Engineer: The target is the flagellar protein FliT: MDELIRSLDLLTREMMSRLQEATYEELVVFVEERQKLVDSIAEKVAIYPSSAAQKQEIHRILGYDNELLDRMNALRQEAQNFLQKRGQAKIQRSAYEQNYTPDSILMDRKK

The starting minibinder is: MTEEERRQIRARRAIYKETRRRAKSFFRGKYPGMSAEEVIEDFRTGKLRPDDPHTELWYEMFRYSEQSDADKDIIEA

Here is the predicted structure of the unmutated complex.
């Protein structure tokens, strides 16, 4: 139990330390790894009820969820803004029948 | 568990519910021939794939918010 809680804490703190620089792909991987740890903790808690200290630590770690979710939303809004601008440029190019190139590096330009 | 901790849990869960609601609304708009639940399930199984980062981030945010029940099981068990 305590090793799983420590692993969740380390994973979460590592992402938080570089949250503003993390790509959306890195956040997707983080969410998957976090879910594995949460599922493992839940399995242990079903067998060995967590202590008050363990519950407090888990609650503290999960308190970062709002900041993590806010960062995902910021990246989502950046992706939305890029696609809207690309949509506007595509409409303008279509009107002039010009060549254009797809833009595939949206996230890097928004930094 | 303190009263402040209970308040923080309730506030966190309200954010999760709102995020799921907004994601479902987005999926209904983007995939009008499908329910939001069908879109989410097809993303989960790989039958459908998000076609841009904006759609993919909505799905990832939905998944993250879905963990609210797992968090409850951990904290309250």
């Amino acid at each position: 139990m305590d090793e799983l809680i420590r692993s969740l804490d380390l994973l979460t703190r590592e992402m938080m330390s570089r949250l503003q620089e993390a790509t959306y792909e890195e956040l997707v991987v983080f969410v998957e790894e976090r879910q594995k740890l949460v599922d493992s903790i839940a399995e242990k808690v079903a067998i060995y009820p967590s202590s008050a200290a363990q519950k407090q630590e888990i609650h503290r770690i999960l308190g970062y969820d709002n900041e993590l979710l806010d960062r995902m939303n910021a990246l989502r809004q950046e992706a939305q803004n890029f696609l809207q601008k690309r949509g506007q440029a595509k409409i303008q190019r279509s009107a002039y029948e010009q060549n254009y190139t797809p833009d595939s590096i949206l996230m890097d330009r928004k930094k | 568990m303190t009263e402040e901790e209970r308040r923080q849990i309730r506030a966190r869960r309200a954010i999760y519910k709102e995020t799921r609601r907004r994601a479902k609304s987005f999926f209904r708009g983007k995939y009008p021939g499908m329910s939001a639940e069908e879109v989410i399930e097809d993303f989960r199984t790989g039958k459908l794939r998000p076609d841009d980062p904006h759609t993919e981030l909505w799905y990832e945010m939905f998944r993250y918010s879905e963990q609210s029940d797992a968090d409850k099981d951990i904290i309250e068990a």

Analyst: Every structure and every effect on binding here is a computed prediction, not a measurement.

Engineer: Does the first change to the binder, K72E, weaken or strengthen binding?

Analyst: It weakens predicted binding sharply, so the start remains the baseline. K72, on helix 3, has no steady target contact, yet reversing its charge leaves no reliable bound arrangement. The contacts don't explain why.

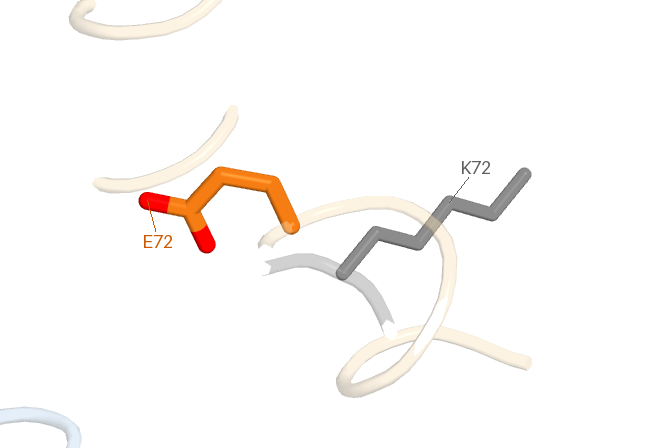
K72E laid onto the baseline pose, with the old side chain gray and the new one orange; target residues, blue in close-ups, are too distant to appear here. Here and below, any dashes link polar atoms that lie close in one sampled model; the discussion ignores those that don't recur across predictions.

Engineer: Would a D73P variant lose its grip on the target?

Analyst: Yes, its grip is expected to loosen greatly. D73 only grazes target V45, but it sits in helix 3, where proline would remove a backbone hydrogen bond. A distorted helix may be why the variant cannot be placed with confidence.

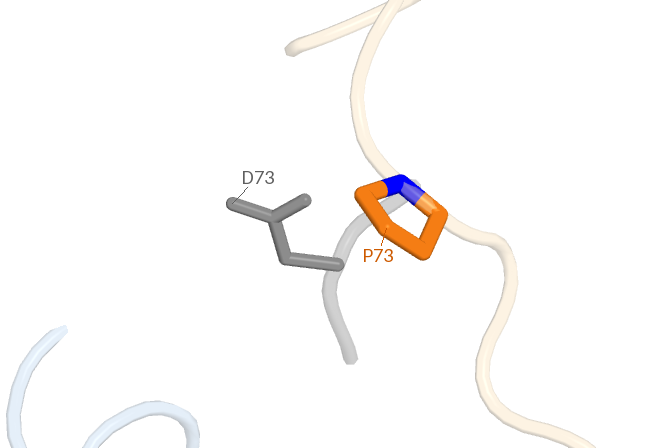
D73P laid onto the baseline pose, with no target residue near enough to draw.

Engineer: Does Q67S bind more tightly or more loosely than the baseline?

Analyst: Much more loosely, by prediction. Q67, on helix 3, hydrogen-bonds to target R34 and rests against target Q35. Serine is also polar but probably too short to reach them, and no convincing complex emerges.

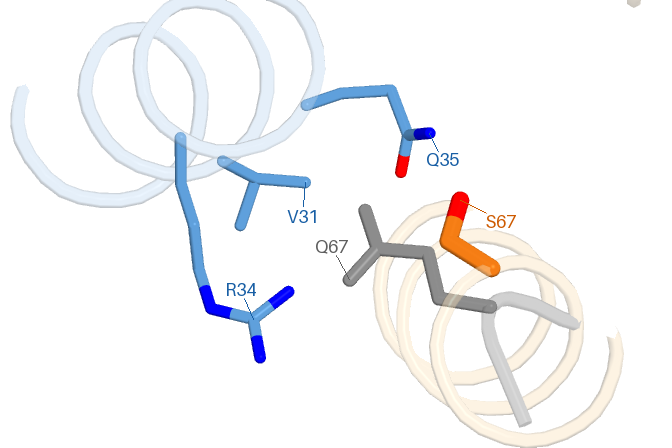
Q67S overlaid on the baseline pose, with target V31, R34 and Q35.

Engineer: Does R22L strengthen binding or weaken it?

Analyst: It weakens modelled binding greatly, leaving the binder's placement uncertain. R22, on helix 1, lies near the similarly positive target R76, so leucine should relieve a repulsion. That contact cannot account for the loss.

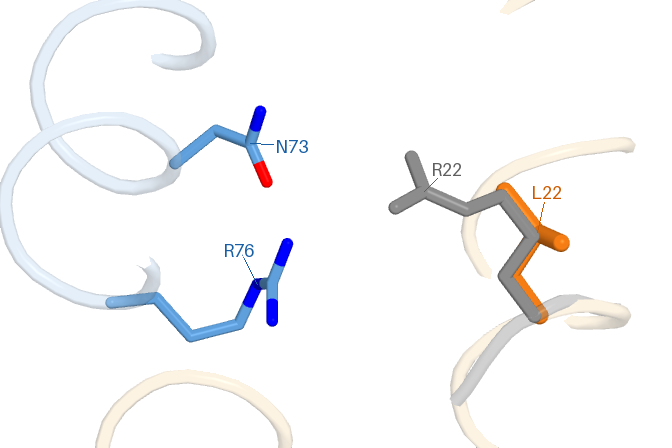
R22L overlaid on the baseline pose, with target N73 and R76.

Engineer: Would Y16D loosen the binder's hold?

Analyst: Yes, the predicted hold is far weaker, with no dependable pose. Y16, on helix 1, lies against target D65 and L69 and hydrogen-bonds to that D65. Aspartate gives up the ring and probably brings a repelling negative charge toward the former partner.

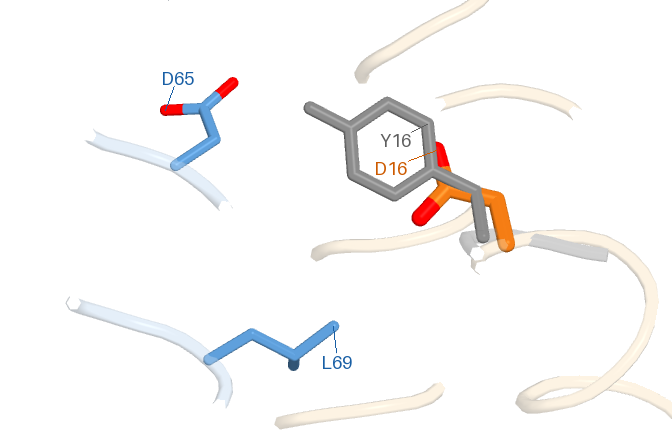
Y16D overlaid on the baseline pose, with target D65 and L69.

Engineer: Is Y64N tighter or looser than the baseline?

Analyst: Far looser in the prediction. From helix 3, Y64 nestles among target V31, R34, D65, L68, L69 and M72, and hydrogen-bonds to target D65. Small, polar asparagine probably cannot fill this largely hydrophobic site, and the variant has no clear binding position.

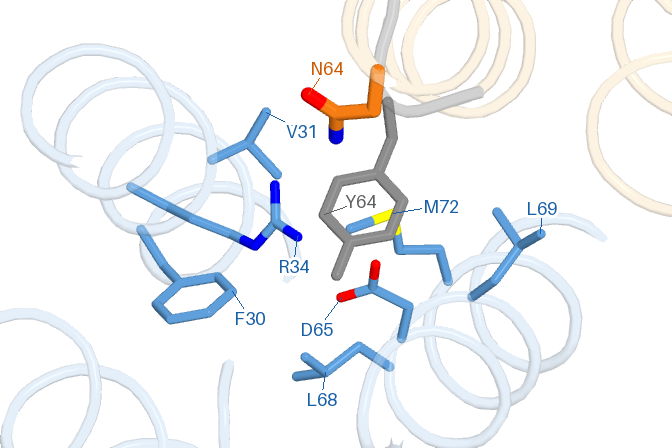
Y64N overlaid on the baseline pose, with target residues including R34, D65, L68 and M72.

Engineer: Does R12K weaken or strengthen binding?

Analyst: Neither; computed binding is about steady, so R12 stays. On helix 1, it brushes target H59, L62, G63, D65 and N66. Lysine still skims L62, G63 and N66 and keeps the charge, which may suffice, although binder Q8 loses its hydrogen bond to target H59.

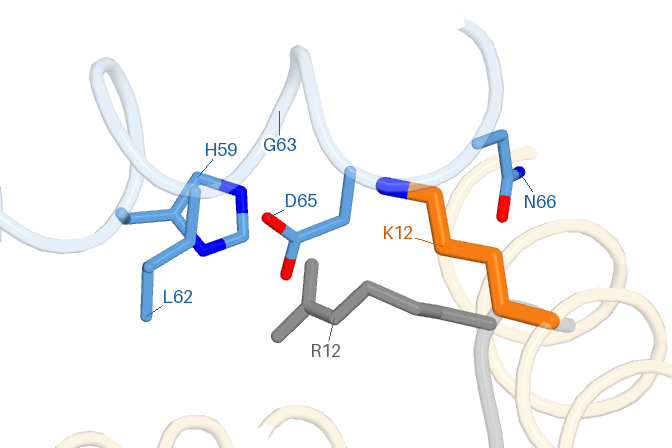
R12K with target H59, L62, G63, D65 and N66.

Engineer: If I75Y were made, would it lose grip?

Analyst: Yes, a large loss is predicted. I75, near the end of helix 3, sits against target L62. Tyrosine may be too bulky there, though without a trustworthy pose that is only an inference.

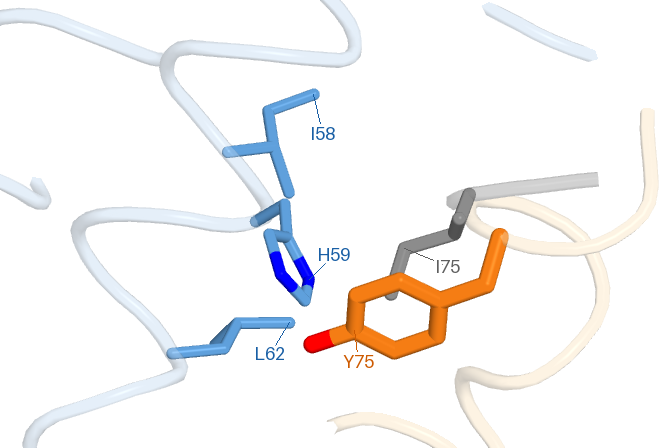
I75Y overlaid on the baseline pose, with target I58, H59 and L62.

Engineer: Does Y64A bind more tightly or more loosely?

Analyst: Far more loosely, as modelled, so the start is still the baseline. Alanine suits a helix but offers neither the ring's broad packing nor its hydrogen bond to target D65. Like asparagine, it yields no reliable complex, suggesting that the missing tyrosine is the problem in both.

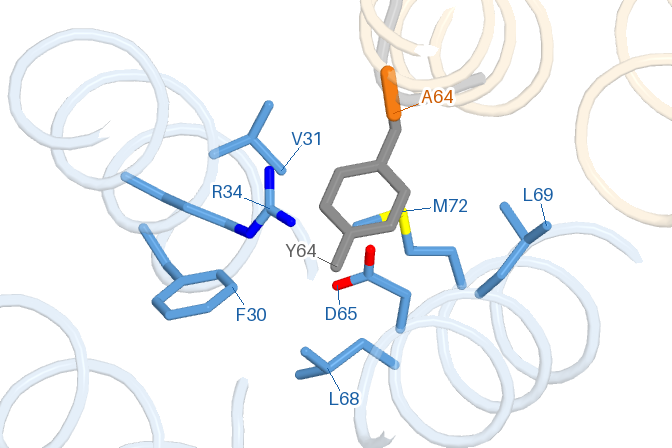
Y64A overlaid on the baseline pose, with target residues including V31, D65, L69 and M72.

Engineer: Does E5A weaken or strengthen binding?

Analyst: It strengthens predicted binding greatly and becomes the baseline. E5, on helix 1, only grazes target Q56 and H59, whereas alanine settles against that histidine. Binder R12 gains packing with target D65, and binder E56 with target V28, though binder E60 now nears the like-charged target E32. A small, neutral, helix-favoring residue may let helix 1 seat better.

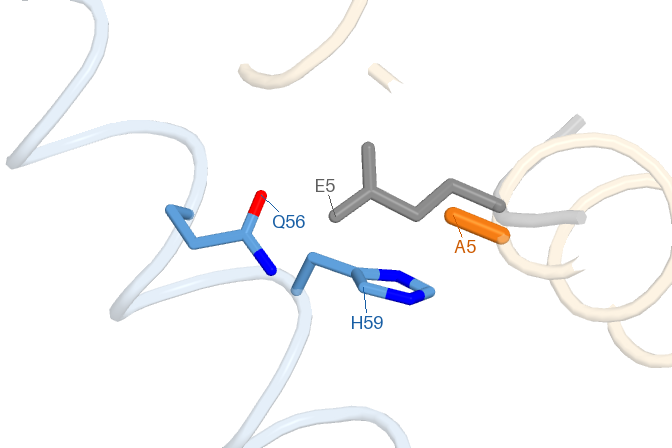
E5A with target Q56 and H59.

Engineer: Would adding D71L loosen the grip?

Analyst: No, the grip is expected to tighten, and the change is kept. In the baseline, D71 on helix 3 rests against target L62; leucine reaches target L8, V38 and I58 as well. That hydrophobic cluster probably prefers a nonpolar neighbor to a charge. Binder E60, R63 and Q67 also gain contacts with target V31, and E60's close approach to target E32 disappears, though binder Y64 loses a hydrogen bond to target R34.

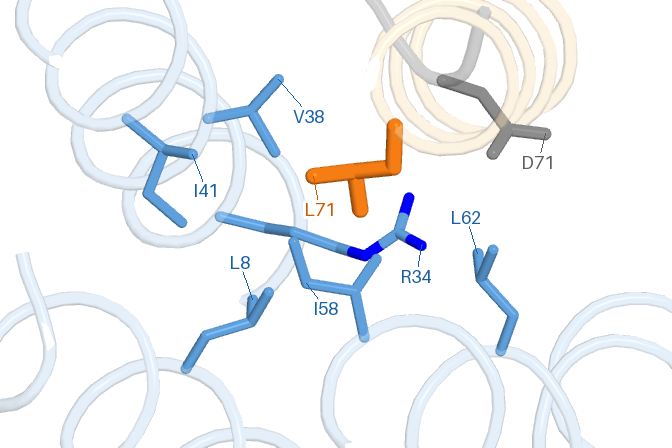
D71L with target L8, R34, V38, I41, I58 and L62.

Engineer: Is R63W tighter or looser than this baseline?

Analyst: Neither; it is predicted to bind about as well and is not kept. R63, on helix 3, leans on target V31 and forms a salt bridge with target E32, while tryptophan merely brushes target V31 and Q35. The bridge therefore seems dispensable.

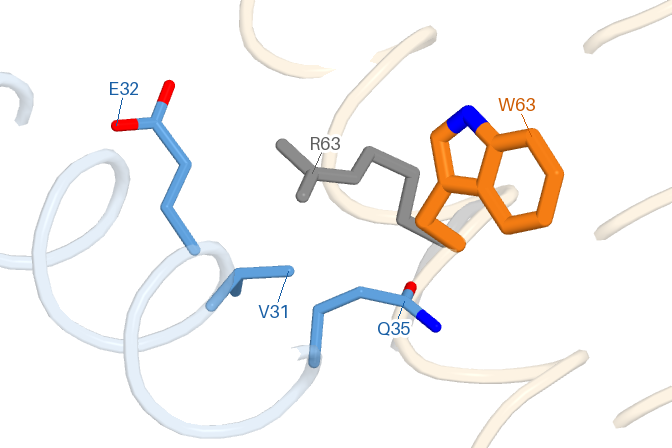
R63W with target V31, E32 and Q35.

Engineer: With E5A and D71L in place, does K72E weaken or strengthen binding?

Analyst: It strengthens computed binding and joins the baseline. Lysine hardly reaches target L62, while glutamate packs against it. Binder Q8 gains packing and binder R12 a hydrogen bond, both with target H59, though binder I75 loses its packing with target K55. The same change is very harmful in the first step, so its effect depends on the surrounding design. The contacts don't reveal which of the two intervening changes makes the difference.

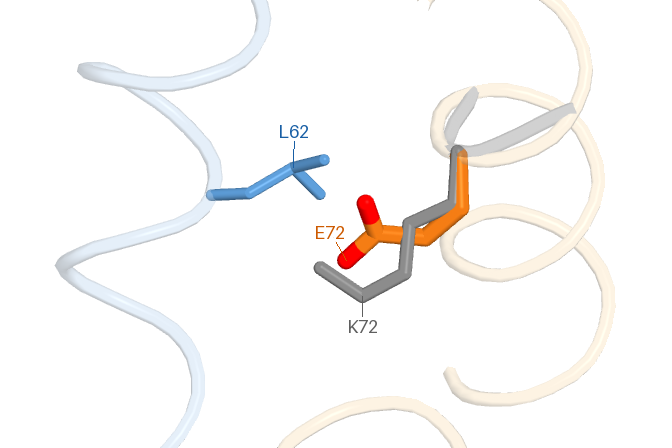
K72E with target L62.

Engineer: Would an E56L variant lose grip?

Analyst: No, its predicted grip is about the same, and E56 stays. Both side chains lie against target Y24 and V28 from helix 3, but only glutamate hydrogen-bonds to that tyrosine. Packing may matter more here than the bond.

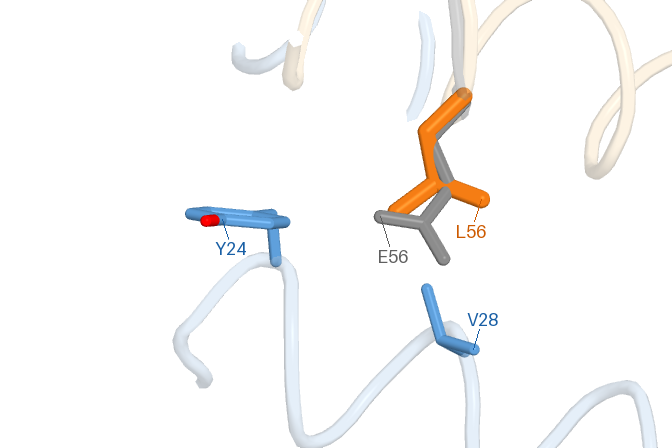
E56L with target Y24 and V28.

Engineer: Does H54E bind more tightly or more loosely?

Analyst: About equally in the prediction, so the baseline stands. H54, early in helix 3, hydrogen-bonds to target R76 and touches it along with target A79 and Q80. Glutamate keeps the latter two contacts and forms a salt bridge with the arginine, while binder Y16 loses packing with target L69. The cost of stripping water from the charges may offset the bridge.

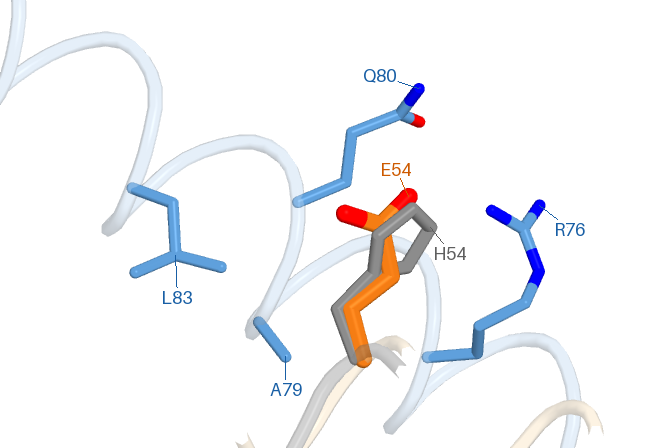
H54E with target R76, A79, Q80 and L83.

Engineer: Does Q67M weaken or strengthen binding?

Analyst: Neither; modelled binding holds about level, and Q67 stays. Methionine keeps the packing against target R34, Q35 and V38 but drops the hydrogen bonds to target R34, Q35 and the V31 backbone. Binder L71 also loses its packing with target L8. Taken with Q67S, this suggests reach matters more than polarity, though the baselines differ.

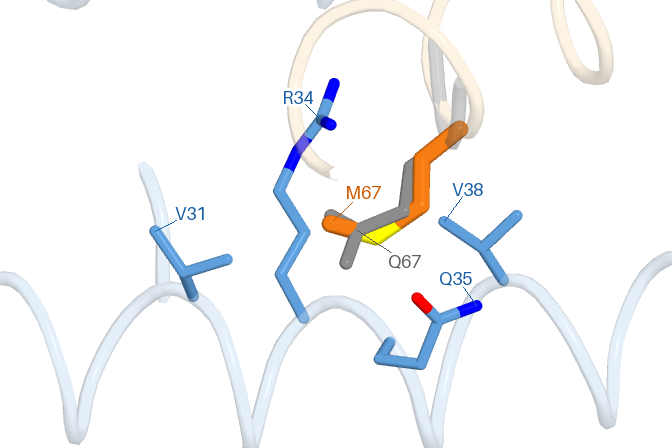
Q67M with target V31, R34, Q35 and V38.

Engineer: Which design is best overall?

Analyst: The one carrying E5A, D71L and K72E, predicted to bind far better than the start, with a confidently modelled interface: MTEEARRQIRARRAIYKETRRRAKSFFRGKYPGMSAEEVIEDFRTGKLRPDDPHTELWYEMFRYSEQSDALEDIIEA

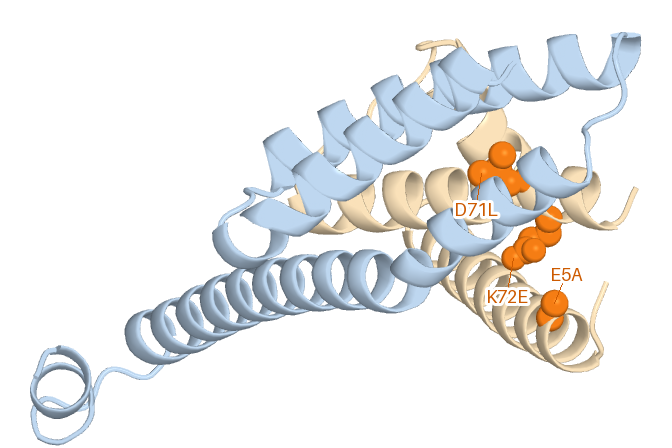
The final complex, with the target pale blue, the binder pale orange and the side chains that differ from the start as orange spheres.

Engineer: What does this target want from a binder?

Analyst: The predictions favor broad packing along binder helix 3, supported by helix 1. They favor tyrosines at binder positions 16 and 64, each pairing ring packing with a hydrogen bond to target D65. They also favor small alanine at 5, a long side chain at 67, leucine at 71 for the target's hydrophobic cluster, and isoleucine over tyrosine at 75. Binder L57, W58 and M61 pack around target R76, but no step tests them.

Binder positions 12, 54, 56 and 63 tolerate the substitutions tried, without predicted gain. On the starting design, the predictions argue against small residues at 64 or 67, aspartate at 16, leucine at 22 and proline at 73. Glutamate at 72 is favored only in the design that already has A5 and L71.